The target is a protein adenylyltransferase, with the sequence: MGFRKYKYNQIHRTSAMNLEELLRSRRAEILAIAEKYGVRNVRIFGSVARGEADDESDVDLLVEPMPGFTLLKSSAMSRELERLLGRRVDVVSERGLRERIRDRVLKEAVPL

The starting nanobody, numbered sequentially along its chain, is: QVQLQESGGGLVQPGGSLRLSCAASGRTSSGAEMSWFRQAPGKEREFVAVADRSDGSTFYADSVQGRFTVSRDDAKNTVYLQMNSLKPEDTAVYYCAILRLDKDGGYKFYWGQGTQVTVSA

Computed backbone of the complex, before any changes:
Amino acid sequence: MGFRKYKYNQIHRTSAMNLEELLRSRRAEILAIAEKYGVRNVRIFGSVARGEADDESDVDLLVEPMPGFTLLKSSAMSRELERLLGRRVDVVSERGLRERIRDRVLKEAVPL
Amino acid sequence: QVQLQESGGGLVQPGGSLRLSCAASGRTSSGAEMSWFRQAPGKEREFVAVADRSDGSTFYADSVQGRFTVSRDDAKNTVYLQMNSLKPEDTAVYYCAILRLDKDGGYKFYWGQGTQVTVSA
């Protein structure tokens, strides 16, 4: 496997891509995965929602679970999204929000 | 309700071309995101291409980049998929999908019935 200098530059450009642009370009894929795992009303919260994200930021998704959604499915969904997006993804159910942060998260959350 | 009708599938030789169409009817808001997915036998449905609702930007799965082109005609409420340089690996049922932001604040998919594309000698 040979060294590919401009391939590494592509990797850097991917890391420097605006995370908001990445999420928009992958919106349909993200939401199809969400439908597969039985969640709806997918919203972004955290640094991406606040316009403060950088190339090391996590993607924080707030979801409404449908009947049958479990923590195992939430974990599996997060891992599938991490493979798609190339960065850490936290999937948080509305019902799983800790009381300390609930009002802030619900206020800042926006549709994907 | 949104109803979707795909057309243009069929049998084609490797290296050939097909153009898929998907006409949407019903309540489609301007800016609805229109996309193509496909499902090969025994595989999960996978993303193919999307025309973004906000600025008309297009995005493609790596496996089809440079060979497929998605476009939309908003006056006809129709999305197209031009498929060139077809390979046996492109054999699948192709689904049109519209992603619409509902008044509840959540996105909802509306799926077509699918059209079969078969690439074989």

All structures and effects on binding come from computation, not from experiment.

The first variant, with tyrosine in place of Leu99 and alanine in place of Gly105, has sharply lower predicted affinity than the starting reference. In the binder's CDR3, Leu99 rests against target Arg27 and Leu31, while Gly105 grazes target Asn41 and Pro111. The variant has no reliable pose, and either mutation could be responsible.

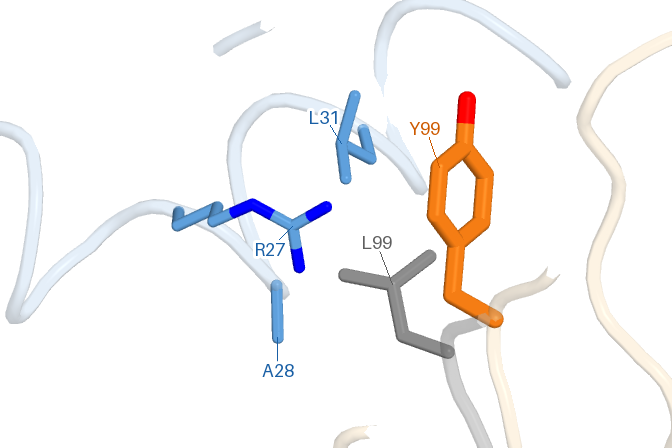
Tyrosine in place of Leu99 near target Arg27, Ala28 and Leu31, with the old side chain gray, the new one orange and target residues blue. Each close-up shows one of several predicted models, with close polar atoms joined by dashes; only those that persist from model to model count as bonds in the text.

With tyrosine in place of Phe59 in CDR2, affinity probably stays level with the reference. Both rings lie against target Ser25, so the added hydroxyl appears to contribute little. Phe59 is retained.

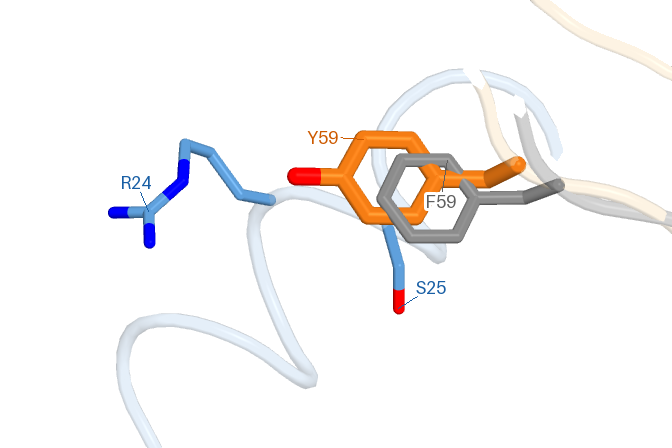
Tyrosine in place of Phe59, with target Arg24 and Ser25.

The predicted outcome of tyrosine in place of Ser35 is a large loss of binding. This small CDR1 residue only brushes Ala28 on the target helix, and the variant cannot be placed with confidence. An aromatic ring may not fit in the space available.

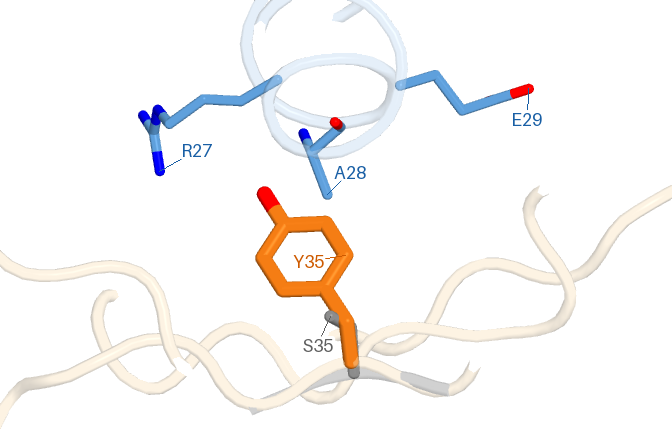
Tyrosine in place of Ser35, overlaid on the earlier pose, with target Arg27, Ala28 and Glu29.

Aspartate in place of Gly106 is computed to be beneficial. The CDR3 glycine scarcely reaches target Asn41, whereas aspartate sits against that residue, hydrogen-bonds to its backbone and forms a salt bridge with target Arg40. Binder Tyr107 also gains a hydrogen bond to the backbone of target Leu112. The carboxylate seems well suited to this polar, positively charged site, and the variant becomes the reference.

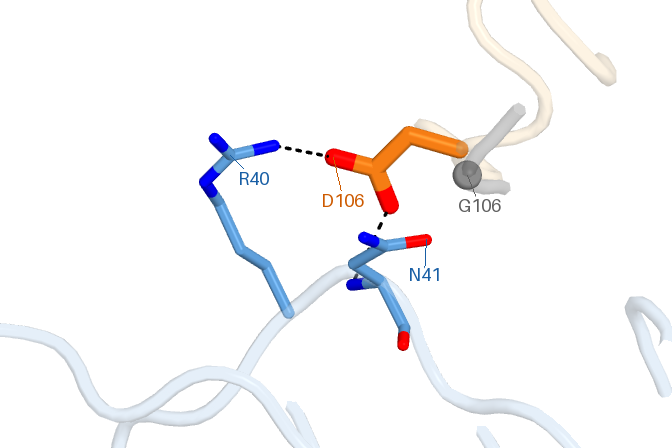
Aspartate in place of Gly106, with target Arg40 and Asn41.

Asparagine in place of Leu101, together with proline in place of Asp106, greatly decreases predicted affinity. Leu101 in CDR3 makes only marginal contact with target Pro111, while Asp106 engages target Arg40 and Asn41. No dependable pose emerges. Removing the carboxylate is a plausible cause, but its effect is not isolated.

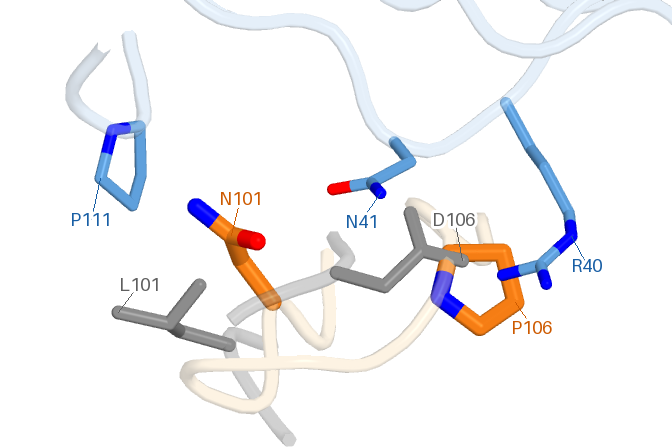
Asparagine in place of Leu101 and proline in place of Asp106, overlaid on the earlier pose, with target Arg40, Asn41 and Pro111.

With threonine in place of Leu99 and proline in place of Tyr107, affinity probably sinks far below the reference. Both original CDR3 residues cover target Arg27 and Leu31, and Tyr107 also hydrogen-bonds to target Arg27 and the Leu112 backbone. The smaller replacements offer less nonpolar surface, and proline constrains the loop, which may explain why no reliable pose is found.

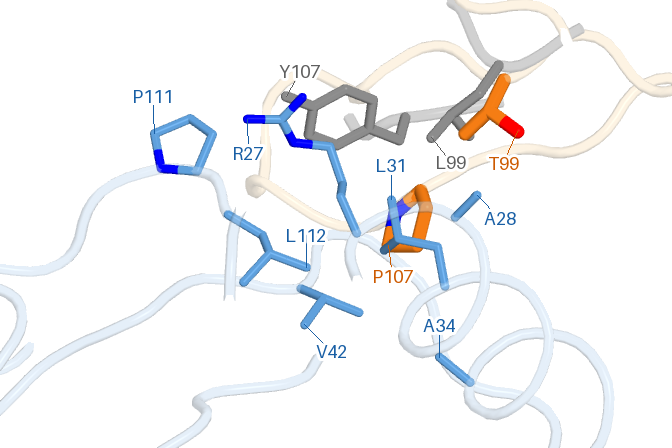
Threonine in place of Leu99 and proline in place of Tyr107, overlaid on the earlier pose, with target residues including Arg27, Leu31 and Leu112.

Valine in place of Glu33 and histidine in place of Phe109 together give a severe predicted loss of binding. Glu33 in CDR1 forms a salt bridge with target Arg27, and Phe109 in CDR3 lies across target Ala28, Leu31, Ala32 and Glu35. The pose becomes uncertain, possibly through the lost charge, the more polar ring or both.

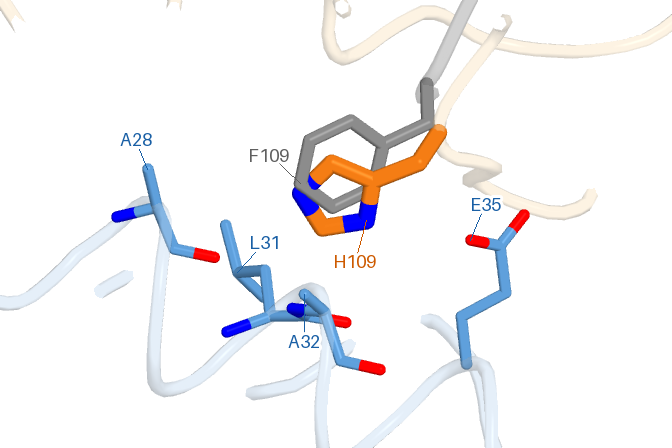
Histidine in place of Phe109, overlaid on the earlier pose, with target Ala28, Leu31, Ala32 and Glu35.

Arginine in place of Gly105, with proline in place of Asp106, is computed to be highly detrimental. Gly105 has little target contact to lose, but the pair exchanges the partner of target Arg40 for a nearby positive charge and removes a flexible residue. Any of these changes could account for the lack of a credible pose.

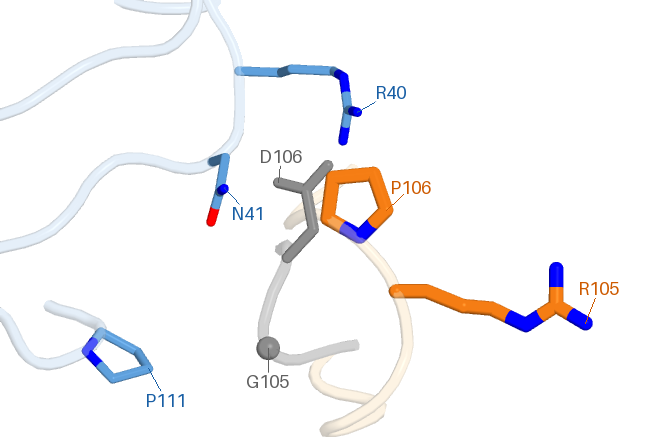
Arginine in place of Gly105 and proline in place of Asp106, overlaid on the earlier pose, with target Arg40, Asn41 and Pro111.

Arginine in place of Leu101 decreases the binder's predicted affinity. The arginine settles against target Pro111, which leucine only skims, so the contacts do not explain the decline.

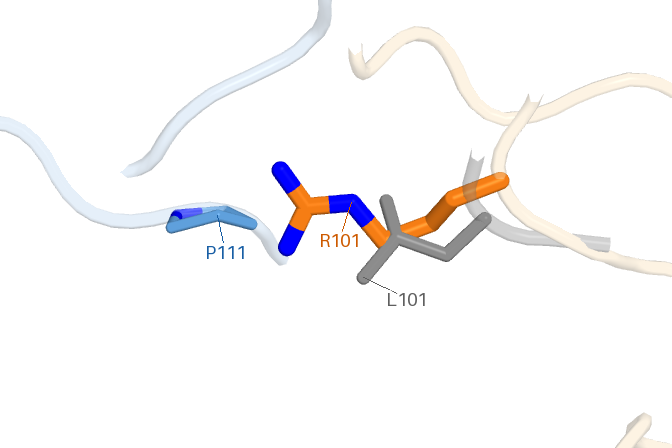
Arginine in place of Leu101, with target Pro111.

With asparagine in place of Phe59 and arginine in place of Tyr107, affinity probably falls below the reference. Asn59 only brushes target Ser25, Arg26 and Glu29. Arg107 still lies against target Arg27 and Leu31, but lacks the tyrosine's hydrogen bonds and brings like charges together. A new salt bridge between binder Asp55 and target Arg24 apparently cannot compensate.

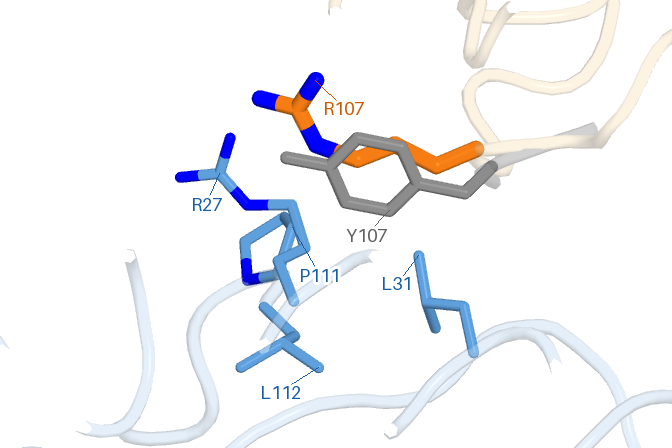
Arginine in place of Tyr107, with target Arg27, Leu31, Pro111 and Leu112.

The predicted outcome of proline in place of Arg100 and glycine in place of Asp102 is a gain in binding. Neither original CDR3 residue contacts the target consistently. In a shifted pose, the Pro100 backbone hydrogen-bonds to target Arg27, and Gly102 grazes target Arg27, Asn41 and Pro111. Binder Asp55 and Ser57 gain a salt bridge and a hydrogen bond, respectively, with target Arg24, and binder Phe47 reaches target Ala28. Binder Leu99 leaves target Arg27 and Leu31, and Asp106 loses its hydrogen bond to the target Asn41 backbone. The pair may act by reshaping the loop, and both mutations enter the reference.

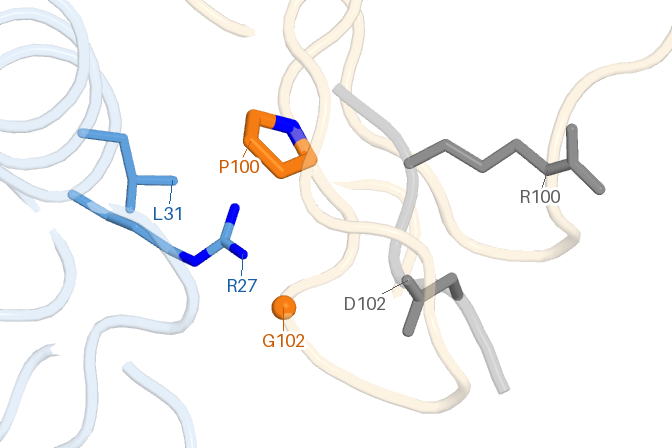
Proline in place of Arg100 and glycine in place of Asp102, with target Arg27 and Leu31.

Leucine in place of Tyr107 is computed to be detrimental. In the shifted reference, the tyrosine rests on target Arg40 and Asn41, and leucine keeps both partners. A flat aromatic ring may suit these polar groups better, although the contacts alone do not show why.

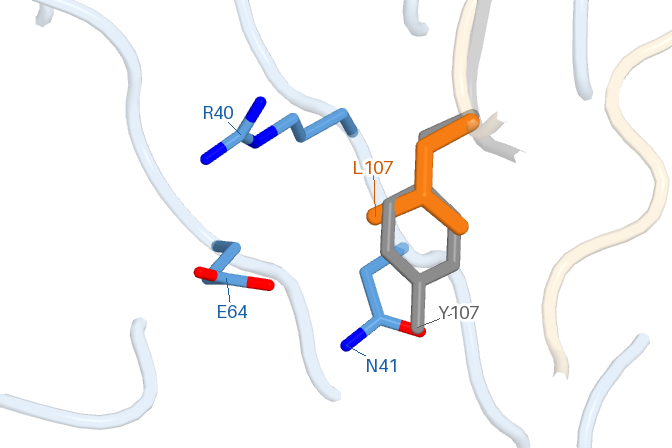
Leucine in place of Tyr107, with target Arg40, Asn41 and Glu64.

Alanine in place of Phe109 greatly decreases predicted affinity. The phenylalanine covers target Leu31, Ala32 and Glu35, while alanine reaches only Glu35. The pose shifts: binder Leu99 moves onto target Leu31 and Ala32, and binder Asp52 pairs with target Arg27, but Pro100 loses its hydrogen bond. The ring thus appears to anchor the binder on this nonpolar patch.

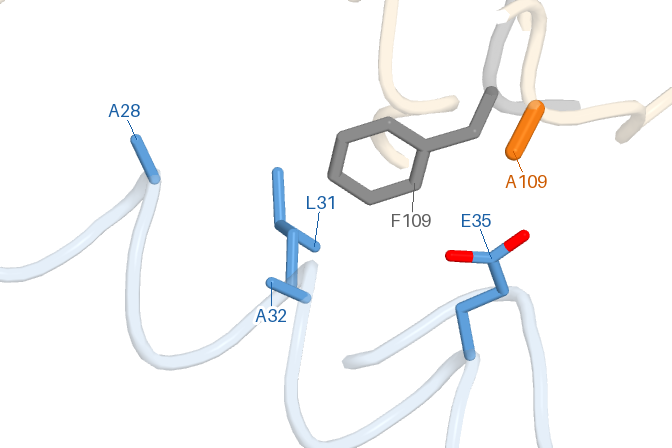
Alanine in place of Phe109, with target Ala28, Leu31, Ala32 and Glu35.

With glutamate in place of Leu101, affinity probably drops below the reference. The leucine's backbone now hydrogen-bonds to target Arg27, whereas glutamate makes only glancing contact despite its complementary charge. Since arginine also fares worse here, leucine may help maintain the loop's shape.

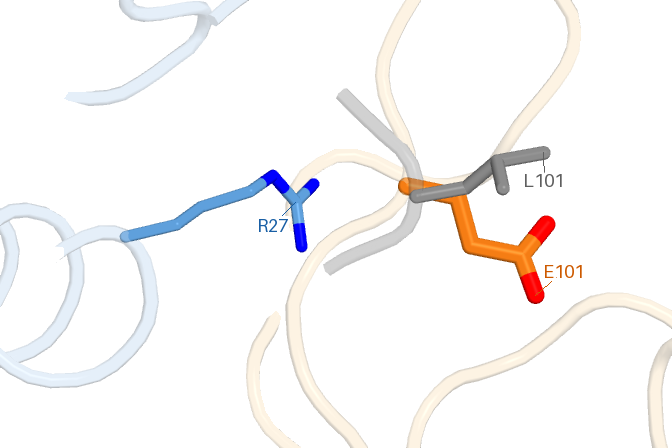
Glutamate in place of Leu101, with target Arg27.

The predicted outcome of leucine in place of Pro100 is a loss of binding. The backbone hydrogen bond to target Arg27 disappears and the pose shifts. Binder Ser57 and Phe59 leave target Arg24, and binder Phe47 leaves target Ala28. Renewed contacts of binder Asp52 with target Arg27, and of Leu99 with target Arg27 and Leu31, seem insufficient to make up for this.

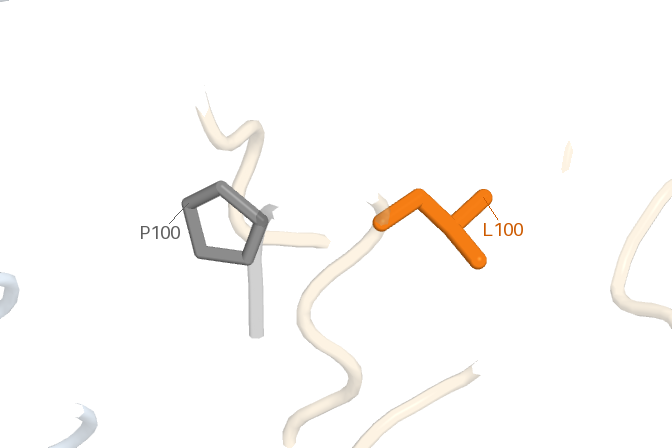
Leucine in place of Pro100, with the old binder overlaid on the new pose and no target residue near enough to show.

Phenylalanine in place of Ser35, with tyrosine in place of Phe109, is computed to be strongly detrimental. No trustworthy pose remains. As in the earlier Ser35 variant, a large ring may crowd target Ala28, although the hydroxyl added near target Leu31 and Ala32 could also contribute.

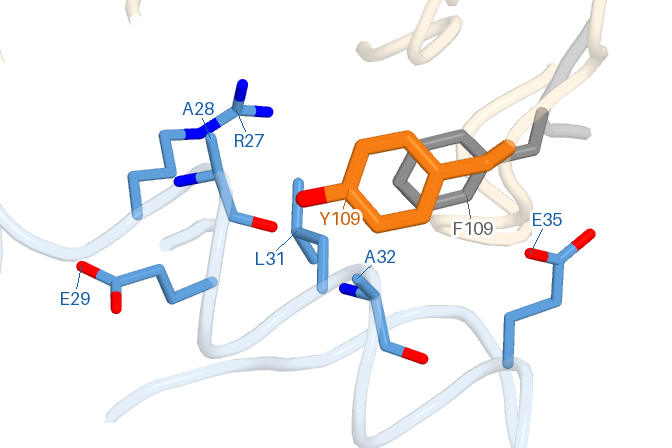
Tyrosine in place of Phe109, overlaid on the earlier pose, with target residues including Leu31, Ala32 and Glu35.

Phenylalanine in place of Leu99 and tryptophan in place of Pro100 leave predicted affinity essentially unaltered. Phe99 extends the leucine's contact with target Ala28 to Arg27 and Leu31, while Trp100 makes no lasting contact. As the pose shifts, binder Leu101 meets target Pro111 and Asp106 regains its salt bridge with target Arg40. However, binder Tyr107 leaves target Arg40 and Asn41, and Phe109 leaves target Glu35. Gains and losses appear to cancel, and the reference stands.

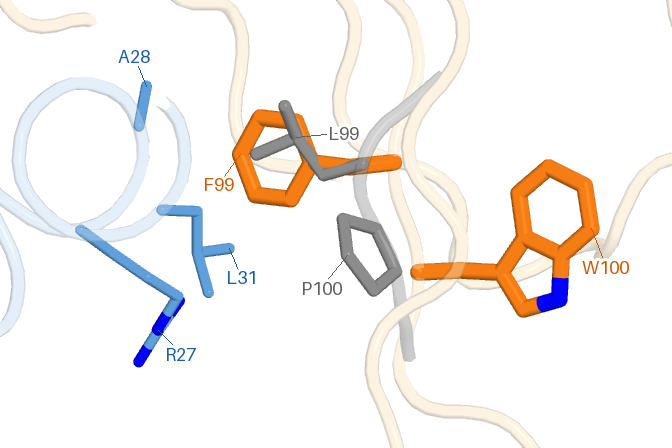
Phenylalanine in place of Leu99 and tryptophan in place of Pro100, with target Arg27, Ala28 and Leu31.

With isoleucine in place of Tyr107, affinity probably sinks far below the reference. Isoleucine keeps target Arg40 but trades Asn41 for Leu31. As with leucine, an aliphatic side chain seems a poor substitute for the ring, and branching near the backbone may add strain.

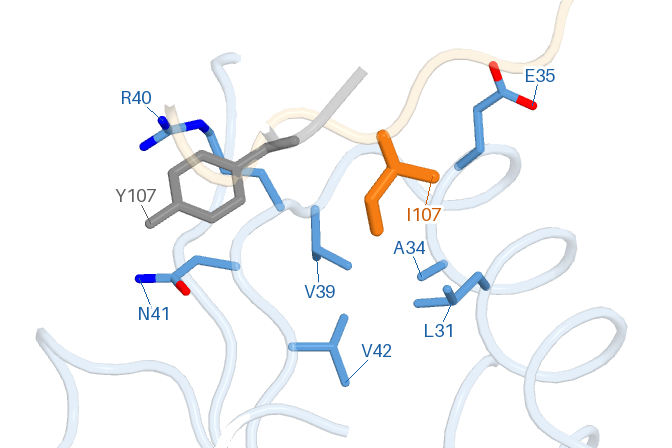
Isoleucine in place of Tyr107, with target residues including Leu31, Arg40 and Asn41.

The best design carries proline in place of Arg100, glycine in place of Asp102 and aspartate in place of Gly106. Its predicted binding is far better than that of the start, with moderate confidence in the modelled interface. Its sequence is: QVQLQESGGGLVQPGGSLRLSCAASGRTSSGAEMSWFRQAPGKEREFVAVADRSDGSTFYADSVQGRFTVSRDDAKNTVYLQMNSLKPEDTAVYYCAILPLGKDGDYKFYWGQGTQVTVSA

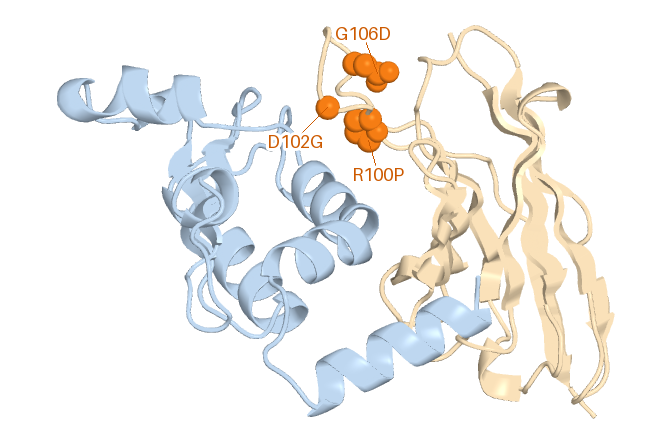
The final complex, with the target pale blue, the binder pale orange and side chains that differ from the start as orange spheres.

The predictions favor a binder that covers the nonpolar face of the target helix and complements the charges around it. Binder Phe109, Phe37, Phe47, Val50 and Leu99 together cover target Ala28, Leu31 and Ala32, while Phe59 lies on target Arg24 and Ser25. Acidic side chains meet the target's basic residues: binder Glu33 pairs with Arg27, Asp52 and Asp55 with Arg24, and Glu44 with Lys36. Binder Ser57 and Trp111 add hydrogen bonds to target Arg24 and Glu35, respectively.

In CDR3, the predictions favor Pro100 and Leu101, whose backbones engage target Arg27, and an aromatic Tyr107 against target Arg40 and Asn41. Asp106 helps when introduced, although its salt bridge does not persist in the final pose. The changes to avoid in the binder are bulky rings at position 35, charged residues at 101, aliphatic replacements at 107 and removal of the ring at 109.